# Fitting a nanobody to an ACT domain protein

The starting design was a nanobody of 119 residues, modelled against the acetolactate synthase small subunit-like ACT domain-containing protein of Garciella nitratireducens. Every structure and binding change described here was computed, and none was measured.

Target sequence: MEKKLLALVNNEPEVLIRITELLRRKGIKIKNISMNQIENTNWASLTIVFFLENEHKMMNIYYSIKKMENVIQLEKIKNEEIQNQFQFLEKAIL

Starting nanobody: QVQLQESGGGLVQAGGSLRLSCAASGSDSGLSIMGWYRQAPGKLRELVAAILPSGEADYADSVKGRFTISRDNAKNTVYLQMNSLKAEDTAVYYCNAVLLVLLQLDSYWGQGTQVTVSS

Backbone model:
Amino acid sequence: MEKKLLALVNNEPEVLIRITELLRRKGIKIKNISMNQIENTNWASLTIVFFLENEHKMMNIYYSIKKMENVIQLEKIKNEEIQNQFQFLEKAIL
Amino acid sequence: QVQLQESGGGLVQAGGSLRLSCAASGSDSGLSIMGWYRQAPGKLRELVAAILPSGEADYADSVKGRFTISRDNAKNTVYLQMNSLKAEDTAVYYCNAVLLVLLQLDSYWGQGTQVTVSS
């Protein structure tokens, strides 16, 4: 199953090294990784897309990245949360 | 949809001060980065200052020591105190807000406010 993380990070190459090493140790196949400077700042957005079925392992990866020194903010969307949000809007019980 | 409302621009003599404000509305989530950019005629837009919710700030070298950015997280408002203004600070100043939600990085811009520094 495809998982996506979006992070706000310090614009340092070290953050890519640490994240890719974590994914390598966990045997994670990367679909996409992209780091983009936030215009003229020392910060960057970092998008990571990978395949993972094990939700417990997903939570371990999430918190391991979240506590890294150069990671300022980390966002994760569970497929269930997106699906429930769209189903609620489309088939509104309200 | 985040809307940014800027205020505080105008005409000021060199050596003077101005305070810019920018209030963000229309977001249920807290904004990640708020800041100010400026653009003078014929020049590229450049960072002036940006600030995280923690208060950590990033400044352009040309304004360090003269400008101070701050924010009120409860009001989603960013401020730019501009002291010791110089003619080279003359530009349109744009408020910027960055929001990380739902695995998107959304960037919002104000309409801009003119700052003119006369000698």

Residues are numbered sequentially along each chain, without an antibody numbering scheme.

The nanobody lay across several target strands and a neighbouring loop. From CDR2, Ala50, Leu52 and Asp58 gathered around target Trp43. From CDR1, Ile33 touched target Leu8, Ile38 and Trp43, while Ser32 hydrogen-bonded to target Gln73. CDR3 laid its leucines at 100, 102, 103 and 105 on a surface that included target Leu6, Leu8, Ile38 and Ile77. The framework met the loop, with Tyr37 and Arg45 holding target Glu39 and Leu47 resting on target Asn40 and Thr41.

Each variant was built on the best design so far, called the working design, and compared with it.

## CDR2 and the CDR3 leucines

Leucine 52 to serine was a predicted loss for binding. The leucine had rested against target Trp43 and Ile72, and with serine the model could not place the nanobody reliably. A short, polar side chain probably left those hydrophobic surfaces poorly covered.

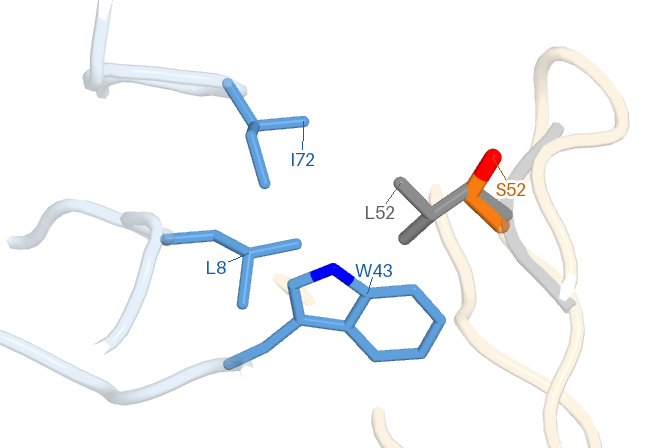
Leucine 52 to serine, overlaid on the earlier pose near target Leu8, Trp43 and Ile72, with the old side chain gray, the new one orange and target residues blue. Dashes in these pictures mark polar contacts in a single prediction; the text follows the consensus of the predictions, so the two can differ.

Leucine 102 to glycine was classed as neutral for predicted affinity. The leucine had leaned on target Ile77, whereas glycine only grazed target Leu6. That hydrophobic contact seemed dispensable, but losing it brought no advantage, and the working design stayed as it was.

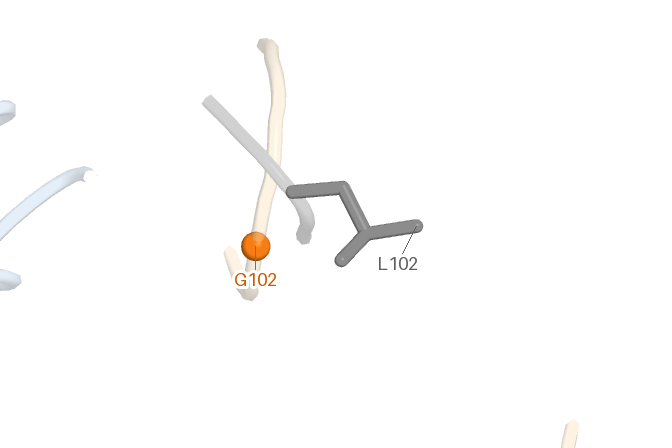
Leucine 102 to glycine, with the old nanobody overlaid on the new pose and no target residue near enough to draw.

The variant combining leucine 31 to phenylalanine with leucine 103 to alanine was expected to bind about as strongly as the working design. Position 31, in CDR1, had no lasting target contact with either side chain. Alanine at 103 still reached target Lys4 and Ile77, suggesting that leucine's extra length added little. Neither substitution was kept.

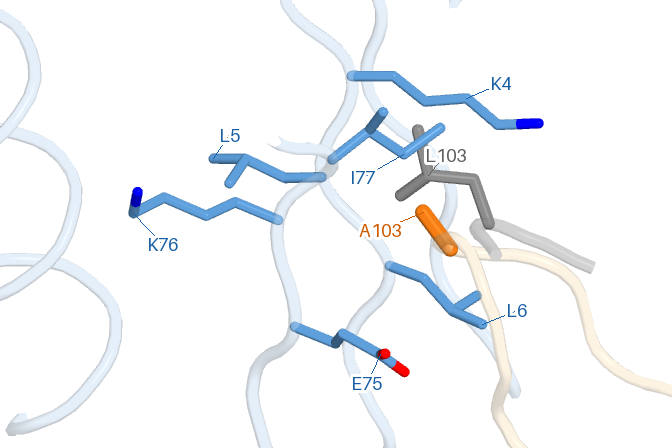
Leucine 103 to alanine, near target Lys4, Lys76 and Ile77.

Serine 32 to proline together with leucine 100 to phenylalanine was binding-neutral in the prediction. Proline has no hydroxyl, and the hydrogen bond to target Gln73 disappeared. Phenylalanine kept leucine's contacts with target Leu6 and Leu8 and also reached Gln73, while nanobody Ile33 lost touch with target Ile38. Gains and losses may have cancelled, and the pair was set aside.

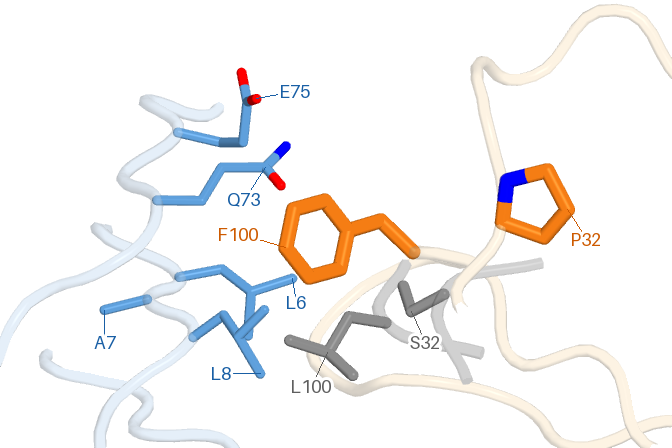
Leucine 100 to phenylalanine and serine 32 to proline, near target Leu6, Leu8 and Gln73.

## Around target Trp43

Leucine 52 to valine was predicted to reduce affinity, and no dependable pose emerged. Valine is hydrophobic, but it is shorter than leucine and branches next to the backbone. Bridging target Trp43 and Ile72 apparently required the right reach and shape as well as a nonpolar surface.

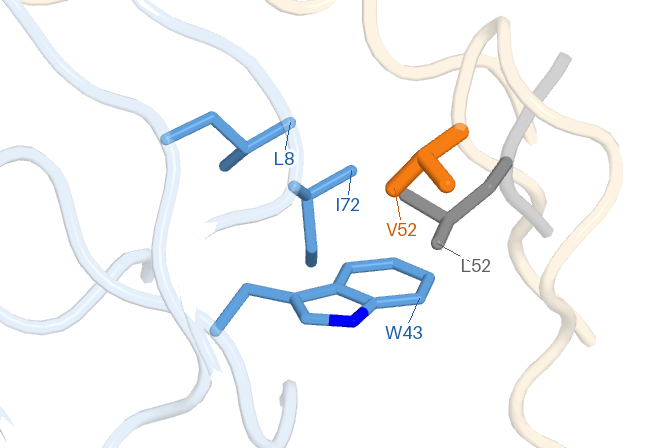
Leucine 52 to valine, near target Leu8, Trp43 and Ile72.

With leucine 52 to phenylalanine and aspartate 58 to threonine, the nanobody was modelled as binding about as strongly as before. Phenylalanine preserved the packing on target Trp43 and Ile72. Threonine gave up aspartate's hydrogen bonds to the side chain and backbone of target Asn42, and only brushed Trp43.

The pose also shifted. Nanobody Tyr37 moved its hydrogen bond from the backbone of target Glu39 to that of Asn42 and gained contact with Thr41. Nanobody Ile33 traded target Ile38 for Ile72, and Leu100 left target Leu6. The new arrangement may have offset what Asp58 had supplied, but it was not adopted.

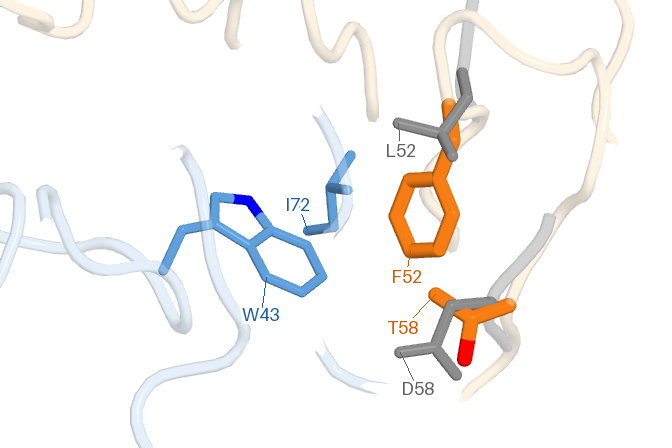
Aspartate 58 to threonine and leucine 52 to phenylalanine, near target Trp43 and Ile72, with the old nanobody overlaid on the new pose.

Alanine 50 to histidine plus leucine 100 to valine was a large predicted loss for binding, and the model found no convincing placement. Alanine's methyl group had sat against target Trp43, where a histidine ring may have been too bulky. Valine may also have fallen short of target Leu6 and Leu8. Either could have been responsible.

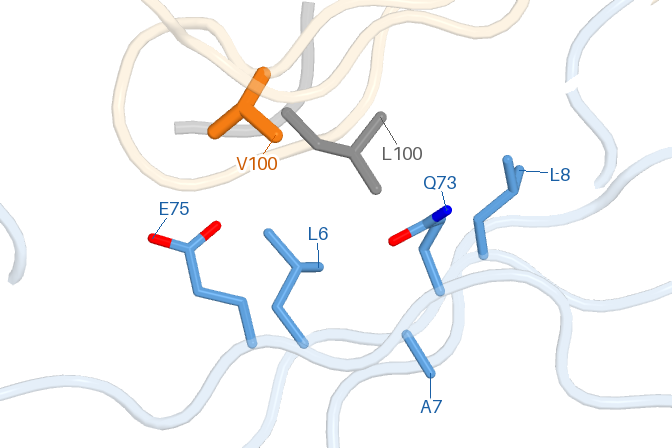
Leucine 100 to valine, near target Leu6, Leu8 and Gln73.

Leucine 52 to methionine with leucine 103 to valine came out as affinity-reducing in the model, again without a reliable pose. The pair put a flexible, unbranched chain at the site facing target Trp43 and Ile72, and a shorter one beside target Lys4 and Ile77. The earlier tolerance of alanine at 103 made position 52 the likelier cause, though this variant could not separate them.

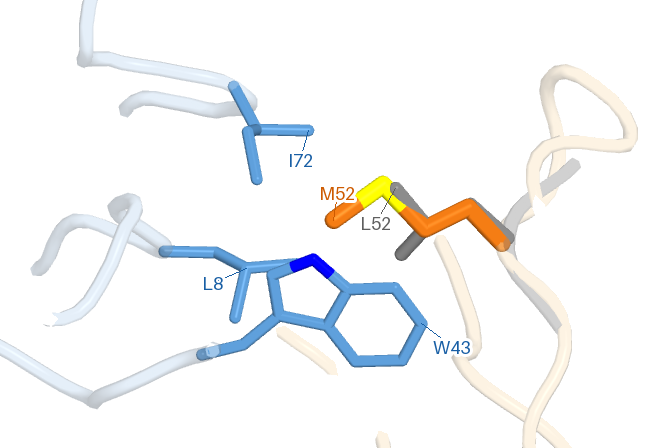
Leucine 52 to methionine, overlaid on the earlier pose near target Leu8, Trp43 and Ile72.

The proline 53 to alanine variant was expected to bind more strongly, and it became the working design. Neither residue made a steady contact with the target, although nanobody Leu100 now packed against target Gln73. Removing proline's backbone constraint beside Leu52 may have let CDR2 settle differently, but the contacts did not establish a cause.

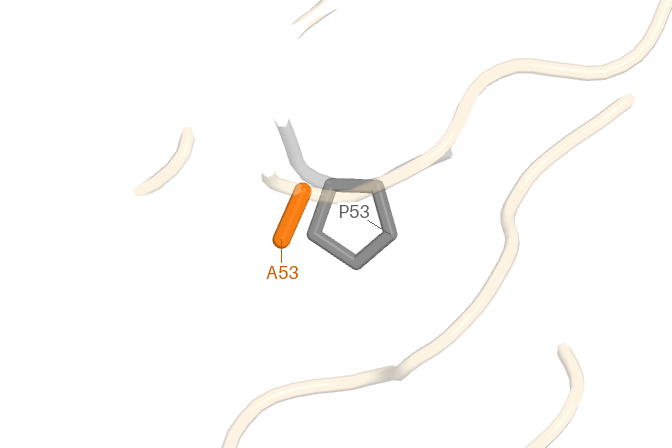
Proline 53 to alanine, with no target residue near enough to draw.

Alanine 50 to glycine combined with aspartate 58 to tyrosine was a heavy loss for predicted binding, leaving the pose uncertain. Glycine removed the methyl group that had met target Trp43, and tyrosine put a large ring where a carboxylate had hydrogen-bonded to target Asn42. Disturbing both neighbours of Trp43 was plausibly too much, though their separate costs were unknown.

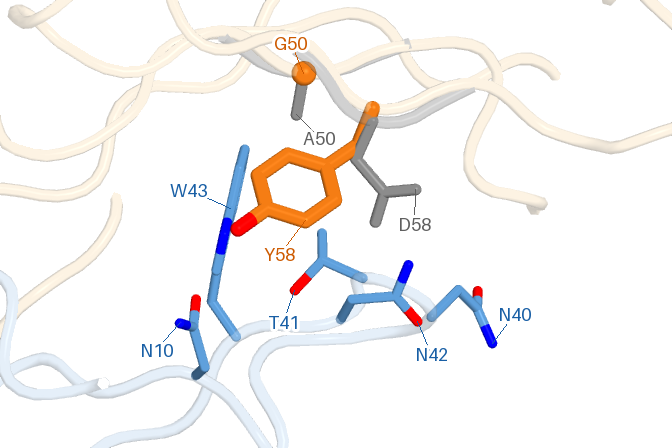
Aspartate 58 to tyrosine and alanine 50 to glycine, overlaid on the earlier pose near target Thr41, Asn42 and Trp43.

## CDR3 and the rim of the Trp43 patch

Leucine 102 to glycine together with serine 107 to arginine was classed as enhancing predicted affinity, and both were carried forward. Glycine gave up the packing on target Ile77 and made only glancing contact with Leu6, Glu75 and Lys76. Arginine, like the serine before it, had no steady partner in this model, so the contacts did not explain the gain. Glycine alone had been neutral, which hinted at a role for arginine, but that comparison predated Ala53.

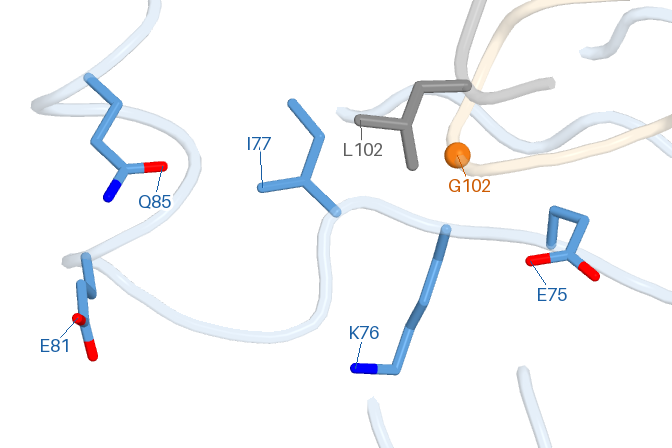
Leucine 102 to glycine, near target Glu75, Lys76 and Ile77.

The variant with alanine 50 to leucine and glutamate 56 to phenylalanine was predicted to bind far less strongly, and it could not be placed with confidence. Ala50 had been in close contact with target Trp43, while Glu56 had only skimmed Trp43 and Asn10. Both replacements added hydrophobic bulk around the same target ring, and either may have crowded it.

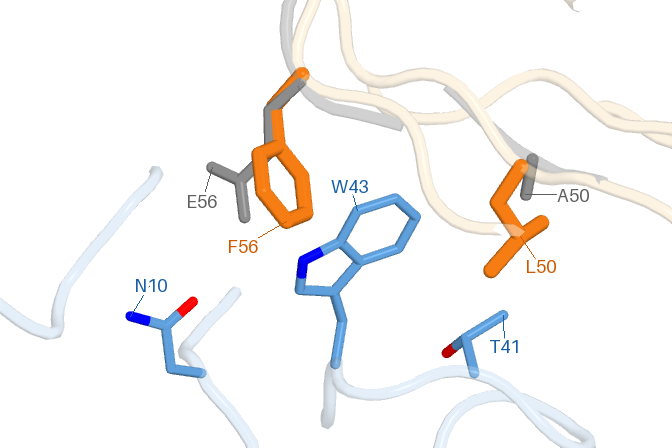
Alanine 50 to leucine and glutamate 56 to phenylalanine, overlaid on the earlier pose near target Asn10, Thr41 and Trp43.

Leucine 100 to isoleucine left predicted binding about unchanged. In the working design, Leu100 packed against target Leu6, Ala7, Leu8 and Gln73, and its backbone hydrogen-bonded to Gln73. Isoleucine retained all of this except the Ala7 contact. The patch seemed to accept a similarly sized hydrophobe of another shape, and leucine stayed.

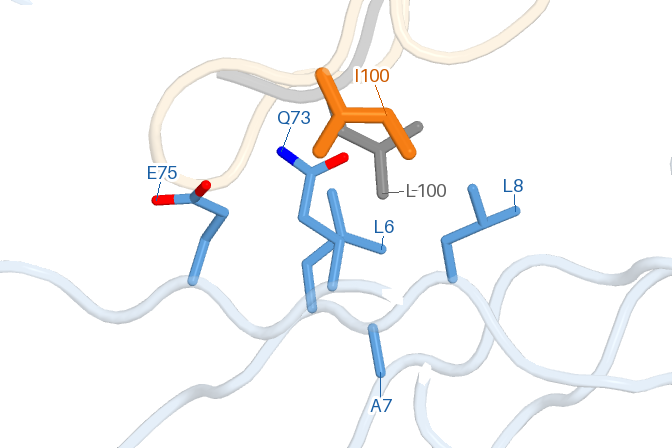
Leucine 100 to isoleucine, near target Leu6, Ala7, Leu8 and Gln73.

Glutamate 56 to tryptophan was strongly affinity-reducing in the prediction, and no trustworthy pose remained. Glutamate's contact with target Asn10 and Trp43 had been faint, yet this substitution alone was enough to unsettle the model. As phenylalanine had also suggested, this rim may have lacked room for a large ring, or may have favored a charged side chain.

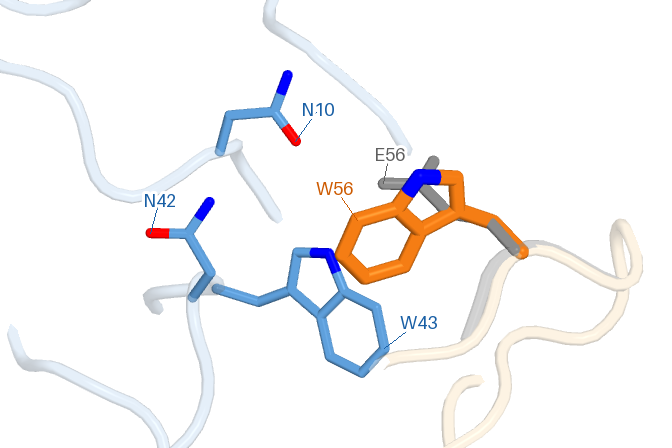
Glutamate 56 to tryptophan, overlaid on the earlier pose near target Asn10, Asn42 and Trp43.

The variant pairing leucine 100 to proline with leucine 103 to histidine was expected to bind much more weakly, and its placement was unresolved. Proline could have shortened the reach toward target Leu6 and Leu8 and distorted the backbone that bonded to Gln73. Histidine brought a polar ring to where leucine had met target Lys4, Leu5 and Ile77. The damage could not be assigned to either alone.

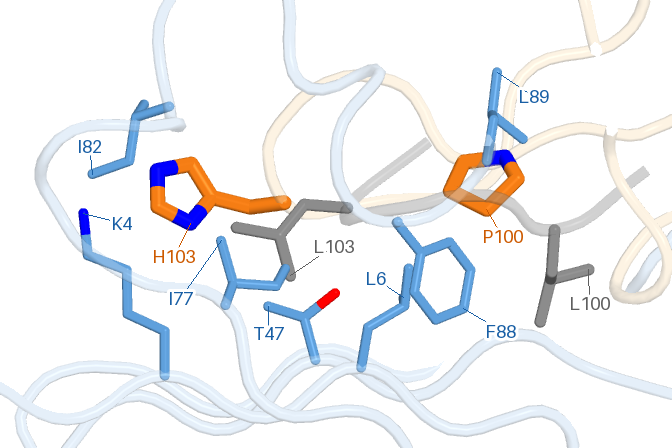
Leucine 103 to histidine and leucine 100 to proline, near target Lys4, Leu6 and Ile77.

Leucine 52 to methionine, this time by itself, was a large predicted loss for binding. Methionine still touched target Trp43 and Ile72 and added Leu8, and nanobody Glu56 gained packing on Trp43. The contacts therefore did not account for the result. Methionine's flexibility may have made it a poorer fit than leucine or phenylalanine, a reminder that touching more of a target need not mean fitting it better.

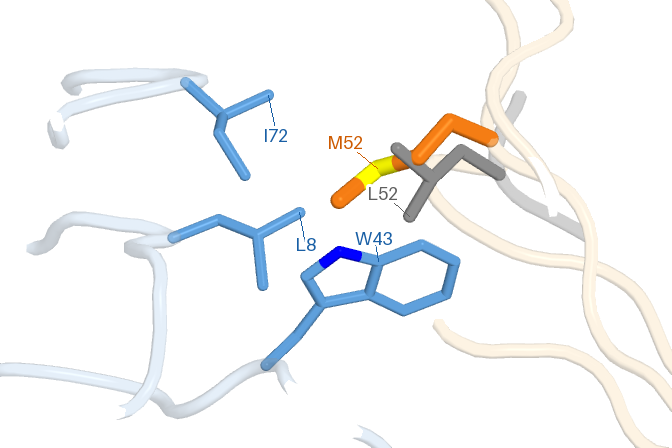
Leucine 52 to methionine, near target Leu8, Trp43 and Ile72.

Alanine 57 to threonine with leucine 103 to alanine was classed as affinity-enhancing by the model, and the pair entered the working design. Threonine, like alanine, only brushed target Trp43, but its neighbours engaged more closely. Nanobody Glu56 now packed against Trp43 and hydrogen-bonded to it, and Asp58 gained contact with target Thr41. Ala103 kept target Lys4 and exchanged Leu5 and Ile77 for Lys76, while Leu100 lost target Ala7. Threonine may have helped position CDR2, although it was never tested alone.

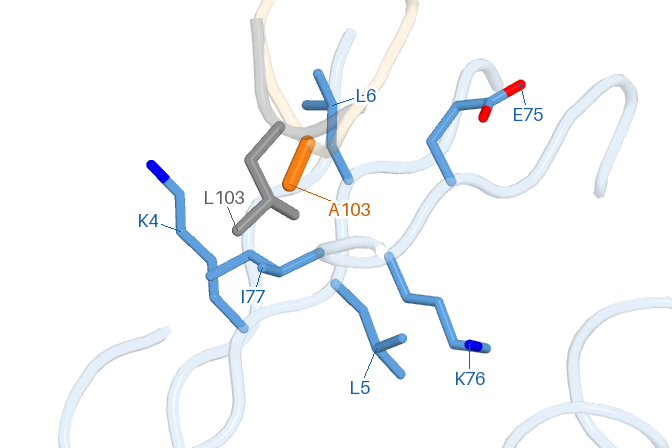
Leucine 103 to alanine, near target Lys4, Leu5, Lys76 and Ile77.

## The whole interface

The best design carried proline 53 to alanine, alanine 57 to threonine, leucine 102 to glycine, leucine 103 to alanine and serine 107 to arginine. It was predicted to bind far better than the starting design, with moderate confidence in the modelled interface. In this final model, Arg107 joined Arg45 in forming a salt bridge to target Glu39, a contact that had not been steady when the arginine was introduced.

Final nanobody: QVQLQESGGGLVQAGGSLRLSCAASGSDSGLSIMGWYRQAPGKLRELVAAILASGETDYADSVKGRFTISRDNAKNTVYLQMNSLKAEDTAVYYCNAVLLVGAQLDRYWGQGTQVTVSS

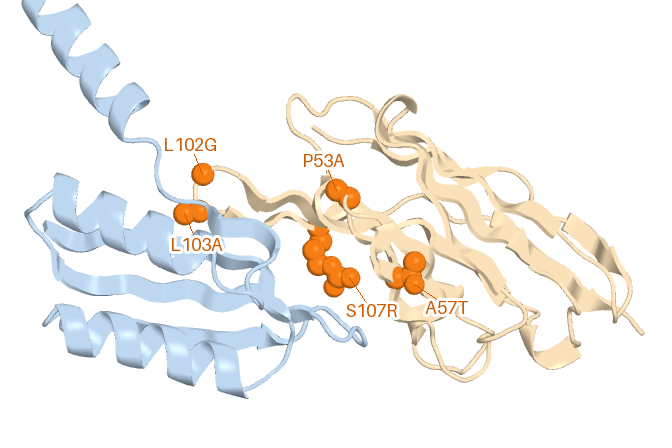
The final complex, with the target pale blue, the nanobody pale orange and the side chains that differ from the start as orange spheres.

## What this target wants from a binder

The predictions favored a close fit around target Trp43 and Ile72. Nanobody position 52 suited leucine, with phenylalanine tolerated in a paired variant that shifted the pose, while serine, valine and methionine were disfavored. Alanine was the safest choice at 50, although its replacements were only tested alongside other substitutions. At the rim, the models favored keeping Glu56 for Trp43 and Asp58 for target Asn42, and avoiding large aromatic rings at either position, most clearly at 56.

Over target Leu6 and Leu8, the predictions favored a substantial hydrophobic side chain at position 100, with a backbone able to bond to target Gln73. Leucine and isoleucine both served, as did phenylalanine in a pair, whereas the variants containing valine or proline fared poorly. Nanobody Ile33 and the framework residues Tyr37, Arg45 and Leu47 also carried the final interface but were never varied, and target Glu39 offered a partner for positive charge.

Bulk seemed unnecessary near target Lys4 and Ile77, where glycine at 102 and alanine at 103 sufficed. Overall, the predictions favored preserving the central packing and making modest changes beside it, such as alanine at 53 and, with less certain credit, threonine at 57 and arginine at 107.